# Redesigning a nanobody against a DUF1934 protein

The target is a DUF1934 domain-containing protein from Gorillibacterium: MNNKNKVKLTLNSCSNEETICLTYLADRYVKGVNQYFRYTEVEGTGRTVTLLKVGPEEIRVIRQGDIESEQTFAVGEFRPGFYRTEQGTLQLSTQTSLVSVHLEEGLGTVEWAYEMHLAGEFVGKYQLAVLIEEAGLC

The starting nanobody, numbered sequentially along its chain: QVQLVESGGALVQPGGSLRLSCAASGFDLRYGVTRWYRQAPGKEREWVAGMPGFSPATSYEDSVKGRFTISRDDARNTVYLQMNSLKPEDTAVYYCNVLGGNNYWGQGTQVTVSS

Predicted starting complex, target first:
Amino acid sequence: MNNKNKVKLTLNSCSNEETICLTYLADRYVKGVNQYFRYTEVEGTGRTVTLLKVGPEEIRVIRQGDIESEQTFAVGEFRPGFYRTEQGTLQLSTQTSLVSVHLEEGLGTVEWAYEMHLAGEFVGKYQLAVLIEEAGLC
Amino acid sequence: QVQLVESGGALVQPGGSLRLSCAASGFDLRYGVTRWYRQAPGKEREWVAGMPGFSPATSYEDSVKGRFTISRDDARNTVYLQMNSLKPEDTAVYYCNVLGGNNYWGQGTQVTVSS
Repeated sequence: MNNKNKVKLTLNSCSNEETICLTYLADRYVKGVNQYFRYTEVEGTGRTVTLLKVGPEEIRVIRQGDIESEQTFAVGEFRPGFYRTEQGTLQLSTQTSLVSVHLEEGLGTVEWAYEMHLAGEFVGKYQLAVLIEEAGLC
Repeated sequence: QVQLVESGGALVQPGGSLRLSCAASGFDLRYGVTRWYRQAPGKEREWVAGMPGFSPATSYEDSVKGRFTISRDDARNTVYLQMNSLKPEDTAVYYCNVLGGNNYWGQGTQVTVSS
């Protein structure tokens, strides 16, 4: 009956000595070689459900709700994605330089680094780290 | 009408700290990528930091990594730049920029680092 875990996700933007951390309670489940983590962001009256798909060599982030977007991260060529607004869809392109997955029974760390372009314009280099821990009891 | 208003620029001594704010109206910052740029006298405008509205990811120019932190308050539709360990070479006009369907710029706020 219990094939699904609750976990605590801590998302870090590792860009300086001060880390911006966001923590979420997520549902974890497994399908094939992929692990999935689903959590909800609530900002004001808006809601966005995020699905973090973690494969052996690929990360995919899917957002639905007030924010709609999809990005795929795999080392190599630019991968297409999108960011949908009320005013239209903006094309994303990401070139990933690092994907590092260290998970044991769904717990551990996932890290990736990439360069992002939005509508053909460079918008930055990013590095994200996700720490996945037991949610604790209650 | 989209409007970006920066504030928080000041004169500060080397080693000091400042926090810049960029308040947006007419555009929801979650729907674009917010960036900070700066322009020192006689130099070209340079990118400093960026943060997409759809991700907590942040990006920094190498010379400010470890000293500057970009953050966002979606409820106030405002982005911030926390600047620590300021150096004289950080002296510049700092501009808020939002890239969405269009490219929007604020008017800038002056930061001066001098003893």

Every structure and binding outcome here is computed rather than measured.

## V33I, S55D and P56G

Binder Val33 in CDR1 rests on target Val123. In CDR2, Ser55 grazes target Arg63 and Pro56 meets target Leu22. Are V33I, S55D and P56G favourable together?

No, predicted binding falls. No reliable bound structure emerges, so contacts cannot explain why.

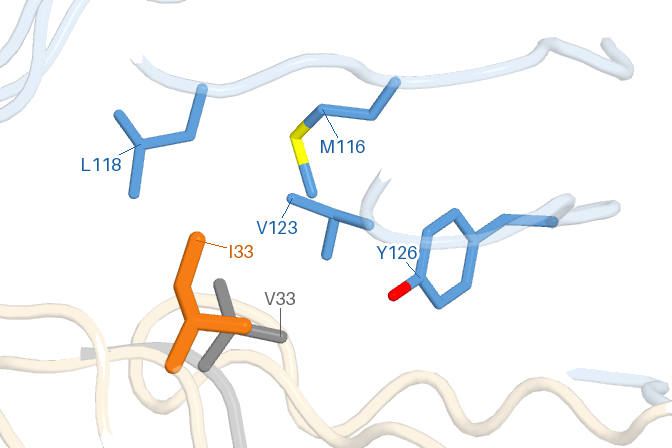
V33I, with the old side chain gray, the new one orange, and target Met116, Leu118, Val123 and Tyr126 blue. Only one of the repeated predictions is pictured each time, with dashes for its possible hydrogen bonds; some don't hold up in repeat predictions, and the text doesn't count them.

## R30L, Y31I and S59D

The backbone of binder Arg30 hydrogen-bonds to target Tyr83, Tyr31 lies against target Thr85 and Glu86, and Ser59 hydrogen-bonds to the target's Lys125 backbone. Should R30L, Y31I and S59D be avoided?

As a set, yes: modelled binding drops sharply. The mutant's placement is uncertain, but aspartate may be a poor substitute for serine's neutral hydroxyl.

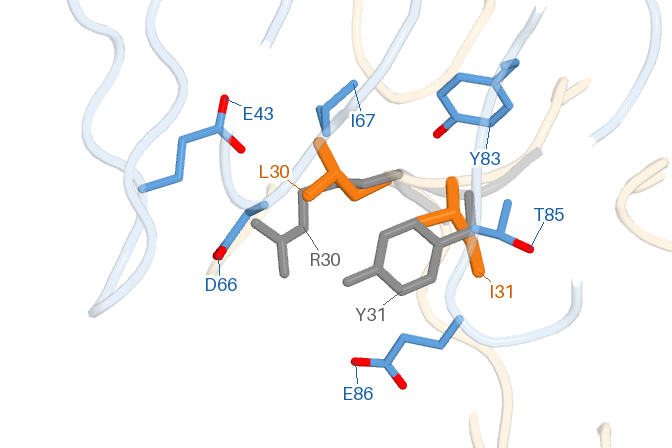
Y31I and R30L overlaid on the parent's pose, with target Asp66, Tyr83, Thr85 and Glu86.

## R30K, P52A and S59D

Binder Pro52 sits against target Met116 and Tyr126, while Arg30 and Ser59 bond to target Tyr83 and Lys125. Would a mutant with R30K, P52A and S59D bind better or worse than the parent sequence?

Worse, by prediction, with no dependable pose. Losing proline's rigid ring might loosen CDR2.

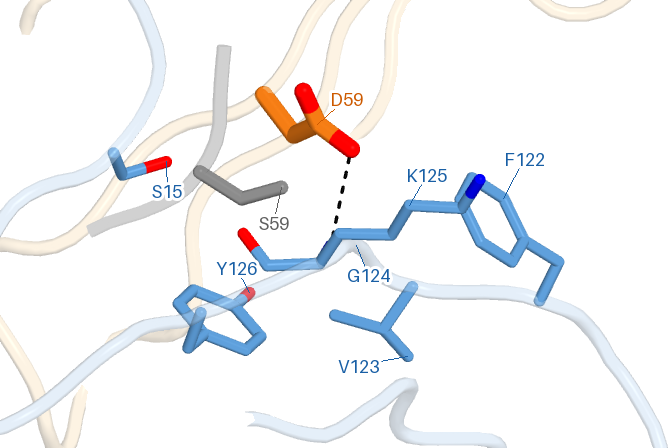
S59D with target Gly124, Lys125 and Tyr126.

## Y31T, F54Y and S59I

Binder Phe54 nestles among target Ile67, Tyr83, Leu92 and Met116. Tyr31 meets target Thr85 and Glu86, and Ser59 follows the target's Gly124–Tyr126 strand. Do Y31T, F54Y and S59I tighten binding?

No, computed binding is far weaker, and the complex is unresolved. Possible costs include adding a hydroxyl in greasy surroundings at 54 and removing a bonded one at 59.

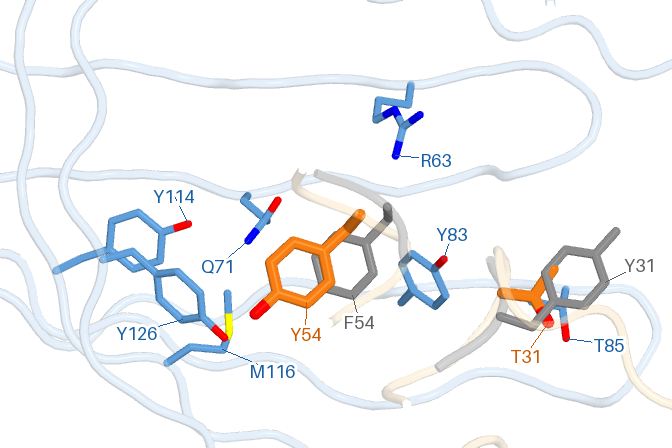
F54Y and Y31T with target Arg63, Tyr83, Thr85 and Met116.

## G32Y, F54W and L99W

Binder Gly32 skims target Tyr83, which Phe54 also contacts, and Leu99 in CDR3 leans on target Leu118 and Glu121. Are G32Y, F54W and L99W a favourable combination?

No, they are predicted to be strongly unfavourable. Three enlargements may crowd the interface, though no trustworthy structure confirms this.

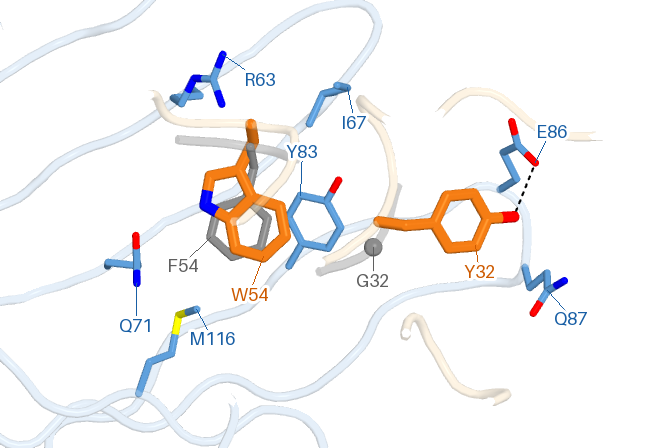
F54W and G32Y with target Ile67, Tyr83 and Met116.

## R30Q, P52S and S59Y

Binder Arg30 bonds to target Tyr83, while Pro52 and Ser59 both touch target Tyr126. Should you avoid combining R30Q, P52S and S59Y?

Yes, expected binding falls steeply. The new contacts are unknown, leaving the cause open.

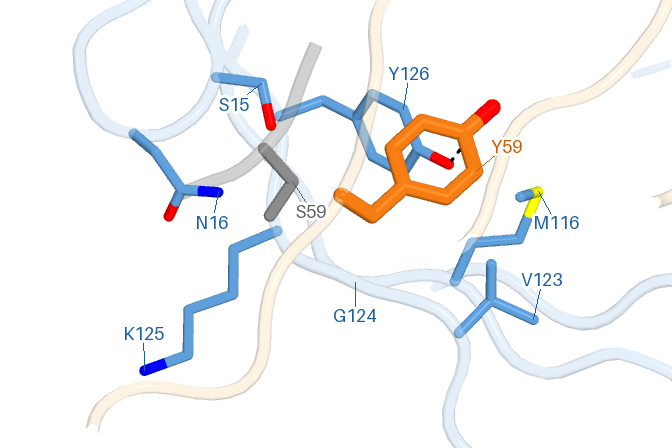
S59Y with target Asn16, Gly124, Lys125 and Tyr126.

## R30L, Y31R and P52D

Binder Arg30 and Tyr31 meet the target's Tyr83–Glu86 stretch, and Pro52 covers target Met116 and Tyr126. If you ordered R30L, Y31R and P52D together, should you expect better or worse binding?

Far worse, the prediction says, without settling on a pose. Placing aspartate's charge against a largely nonpolar surface could be costly.

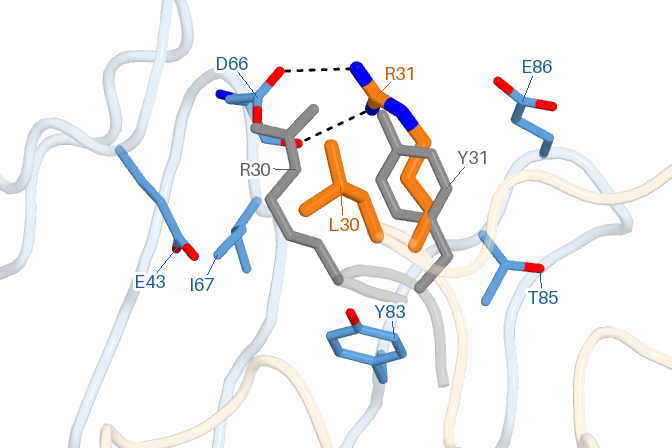
Y31R and R30L with target Asp66, Tyr83, Thr85 and Glu86.

## Y31S, G50I and A57V

Binder Tyr31 rests on target Thr85 and Glu86. In CDR2, Gly50 hardly reaches target Tyr126, and Ala57 contacts target Tyr126 and Leu128. Does a mutant with Y31S, G50I and A57V bind more tightly?

Yes, predicted binding is much tighter, and this becomes the parent sequence. Ile50 presses against target Phe122 and Val123, Val57 adds target Ser13, and Ser31 makes only glancing contacts. Binder Trp47 leaves target Gly124, and Ser59 loses its packing against target Lys125 but keeps the hydrogen bond. Better hydrophobic filling along the target's strands plausibly explains the gain, though no change is tested alone.

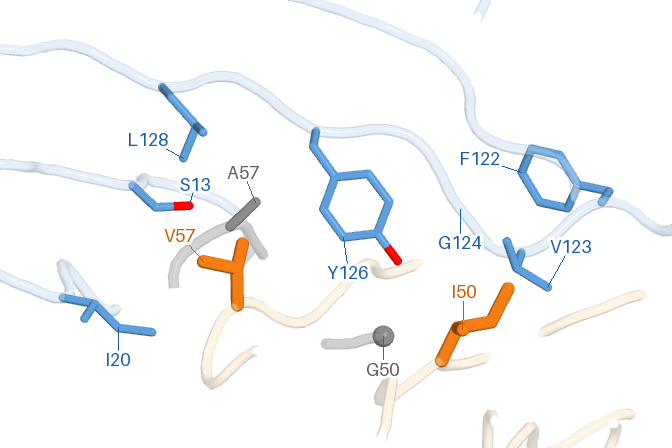
A57V and G50I with target Ser13, Phe122, Val123, Tyr126 and Leu128.

## S31Y, V33I and G101L

Binder Ser31 brushes target Tyr83, Thr85 and Leu90, Val33 sits on target Val123, and Gly101 in CDR3 grazes target Leu90. Are S31Y, V33I and G101L favourable?

They are neutral in the prediction, so the parent sequence stays. Tyr31 regains its partners and hydrogen-bonds to target Glu86, Ile33 adds target Leu118, and Leu101 meets target Gln87 and Leu90. Binder Phe54 also recovers a lapsed contact with target Ile67. Extra contacts evidently need not bring a benefit.

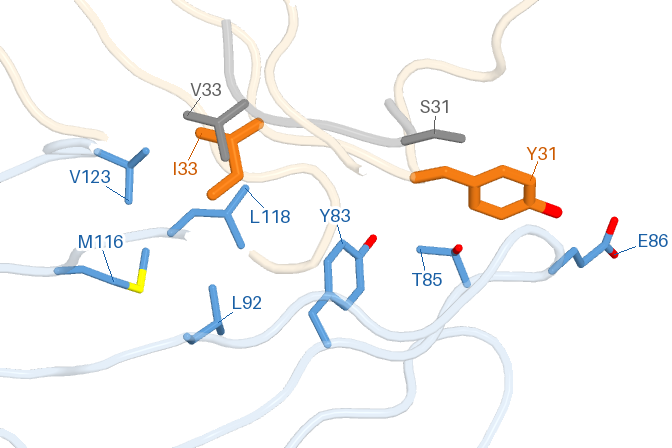
S31Y and V33I with target Thr85, Glu86, Leu118 and Val123.

## F27L, G53W and S59Y

Binder Phe27 and Gly53 lightly touch target Gln87 and Tyr83 respectively, and Ser59 bonds to target Lys125. Should F27L, G53W and S59Y be avoided?

Yes, together they lower modelled binding. Leu27 stays peripheral, Trp53 reaches target Ile67, Ser69 and Tyr83, and Tyr59 gains packing but lacks the hydrogen bond. The binder shifts, parting Phe54 from target Tyr83 and Val57 from target Leu128, so the new rings may displace useful contacts.

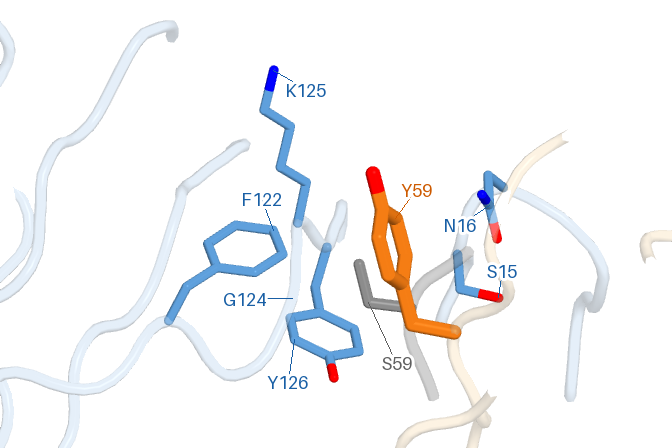
S59Y with target Asn16, Phe122, Lys125 and Tyr126.

## F27Q, R35L and F54Q

Binder Arg35 forms a salt bridge with target Glu121 and bonds to the target's Phe122 backbone. Phe27 skims target Gln87, and Phe54 lies against target Tyr83, Leu92 and Met116. Suppose you are deciding whether to order the mutant with F27Q, R35L and F54Q. Does it bind the target better or worse than the parent sequence?

Predicted binding is much worse, with no credible pose. Removing both a charge pair and an aromatic anchor is a likely reason.

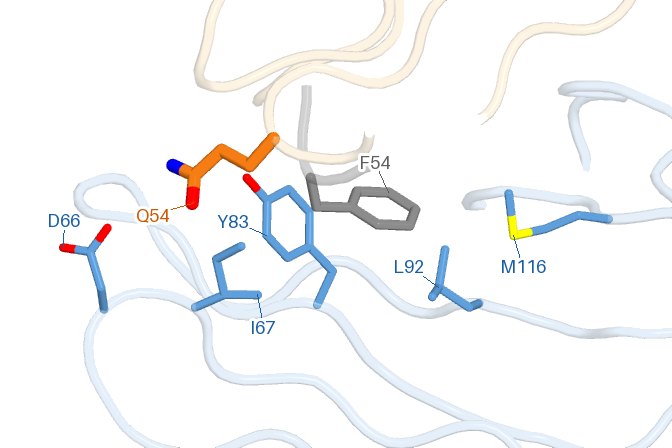
F54Q overlaid on the parent's pose, with target Ile67, Tyr83, Leu92 and Met116.

## P56A, S59A and L99D

Binder Pro56 grazes target Ile20 and Leu22, Ser59 bonds to target Lys125, and Leu99 contacts target Leu118 and Glu121. Do P56A, S59A and L99D give tighter binding?

No, computed binding is far weaker. The binder shifts, gaining CDR1 hydrogen bonds to target Thr85 and Gln87, while Ala56 only brushes target Ile20. Ala59 cannot make serine's bond, and Asp99 keeps target Leu118 but leaves Glu121, perhaps through charge repulsion.

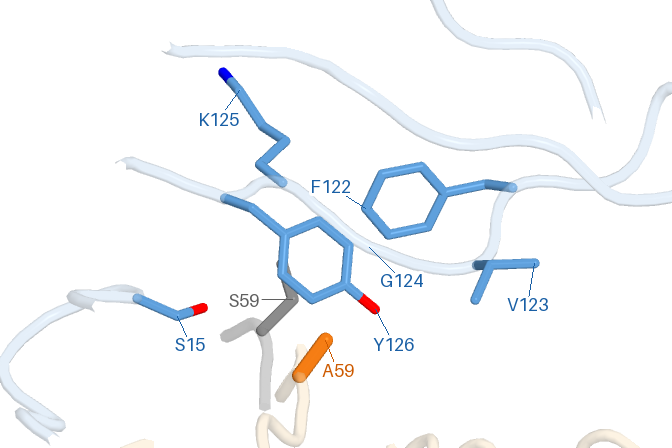
S59A with target Phe122, Val123, Gly124 and Lys125.

## D28N, F54W and P56V

Binder Asp28 in CDR1 has no steady partner, and Pro56 skims target Ile20 and Leu22. Phe54 touches target Tyr83, Leu92 and Met116, its backbone bonding to target Arg63. Are D28N, F54W and P56V favourable?

Yes, predicted binding improves, and this becomes the parent sequence. Trp54 keeps phenylalanine's contacts and adds target Ile67, while binder Arg30 gains a salt bridge to target Asp66. Asn28 only grazes target Glu86, and Val56 remains marginal. Fuller packing and less negative charge near Glu86 may both help. F54W also appears in an earlier mutant that fares far worse, so its context apparently matters.

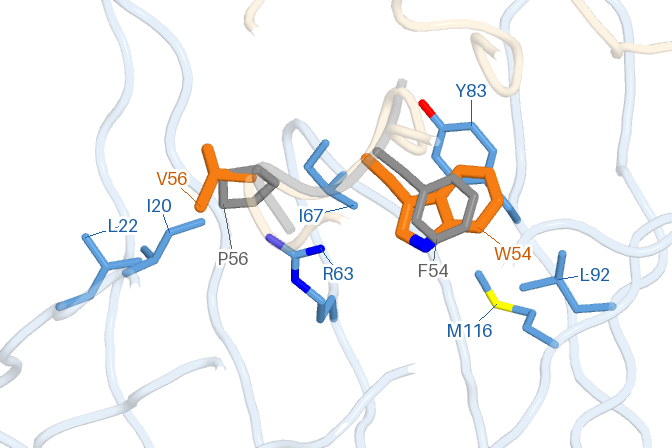
F54W and P56V with target Leu22, Ile67, Tyr83, Leu92 and Met116.

## R30K, S59H and G101F

Binder Arg30 now engages target Asp66 and Tyr83, Ser59 bonds to target Lys125, and Gly101 brushes target Leu90. Should R30K, S59H and G101F be avoided?

Yes, expected binding drops greatly. Phe101 covers target Gln87 through Leu90, and His59 reaches target Ser15 and Asn16. However, the salt bridge and hydrogen bonds at binder positions 30 and 59 disappear, probably outweighing that packing.

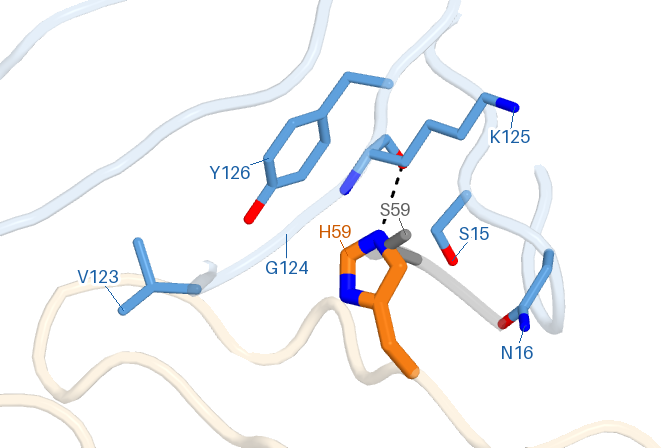
S59H with target Ser15, Asn16, Gly124 and Lys125.

## R35E, I50N and L99W

Binder Arg35 pairs with target Glu121, Ile50 covers target Phe122 and Val123, and Leu99 meets target Leu118 and Glu121. Does a mutant carrying R35E, I50N and L99W bind better or worse than the parent sequence?

Far worse, by prediction, and the binder cannot be placed reliably. Glu35 may repel target Glu121, and polar Asn50 probably suits the hydrophobic patch poorly.

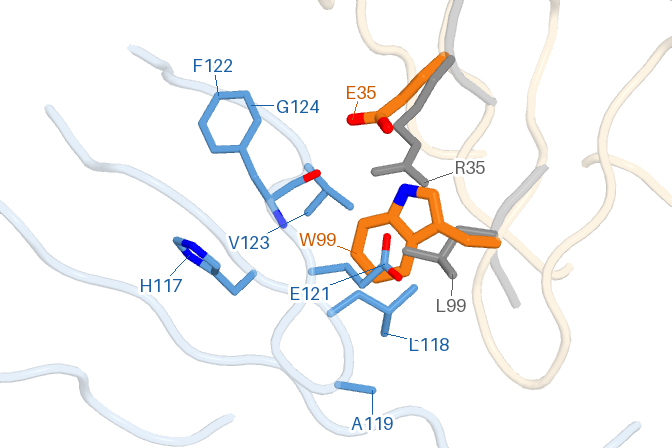
L99W and R35E overlaid on the parent's pose, with target Leu118, Glu121 and Phe122.

## D28N, Y31S, G50I, F54W, P56V and A57V together

The best design carries these changes and is predicted to bind far better than the start, with a confidently modelled interface: QVQLVESGGALVQPGGSLRLSCAASGFNLRSGVTRWYRQAPGKEREWVAIMPGWSVVTSYEDSVKGRFTISRDDARNTVYLQMNSLKPEDTAVYYCNVLGGNNYWGQGTQVTVSS

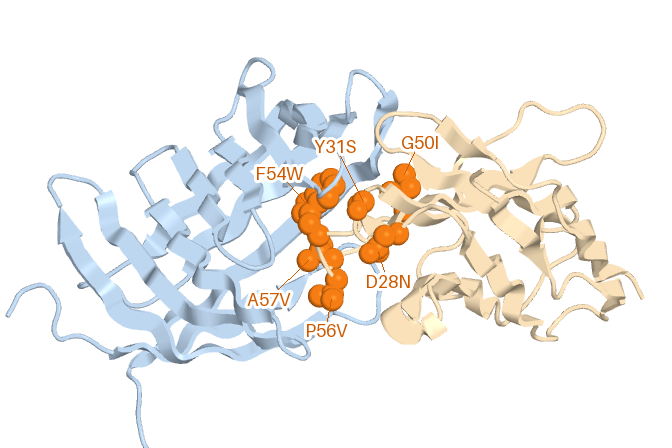
The final complex, with the target pale blue, the binder pale orange and the changed side chains as orange spheres.

The predictions favour hydrophobic CDR2 side chains: a large aromatic at 54 against target Ile67, Tyr83, Leu92 and Met116, and branched aliphatics at 50, against target Phe122 and Val123, and at 57, against target Tyr126 and Leu128. They also favour keeping binder Pro52 and Leu99 for packing, Arg30 and Arg35 opposite target Asp66 and Glu121, and the small Ser59 bonded to the target's Lys125 backbone.

Because changes always come in groups, these preferences are inferences. Still, every mutant replacing binder Arg30, Arg35, Pro52, Ser59 or Leu99 fares worse. The predictions argue against polar replacements at 50 or 54, acids facing target Glu121, and bulk added at the expense of existing hydrogen bonds.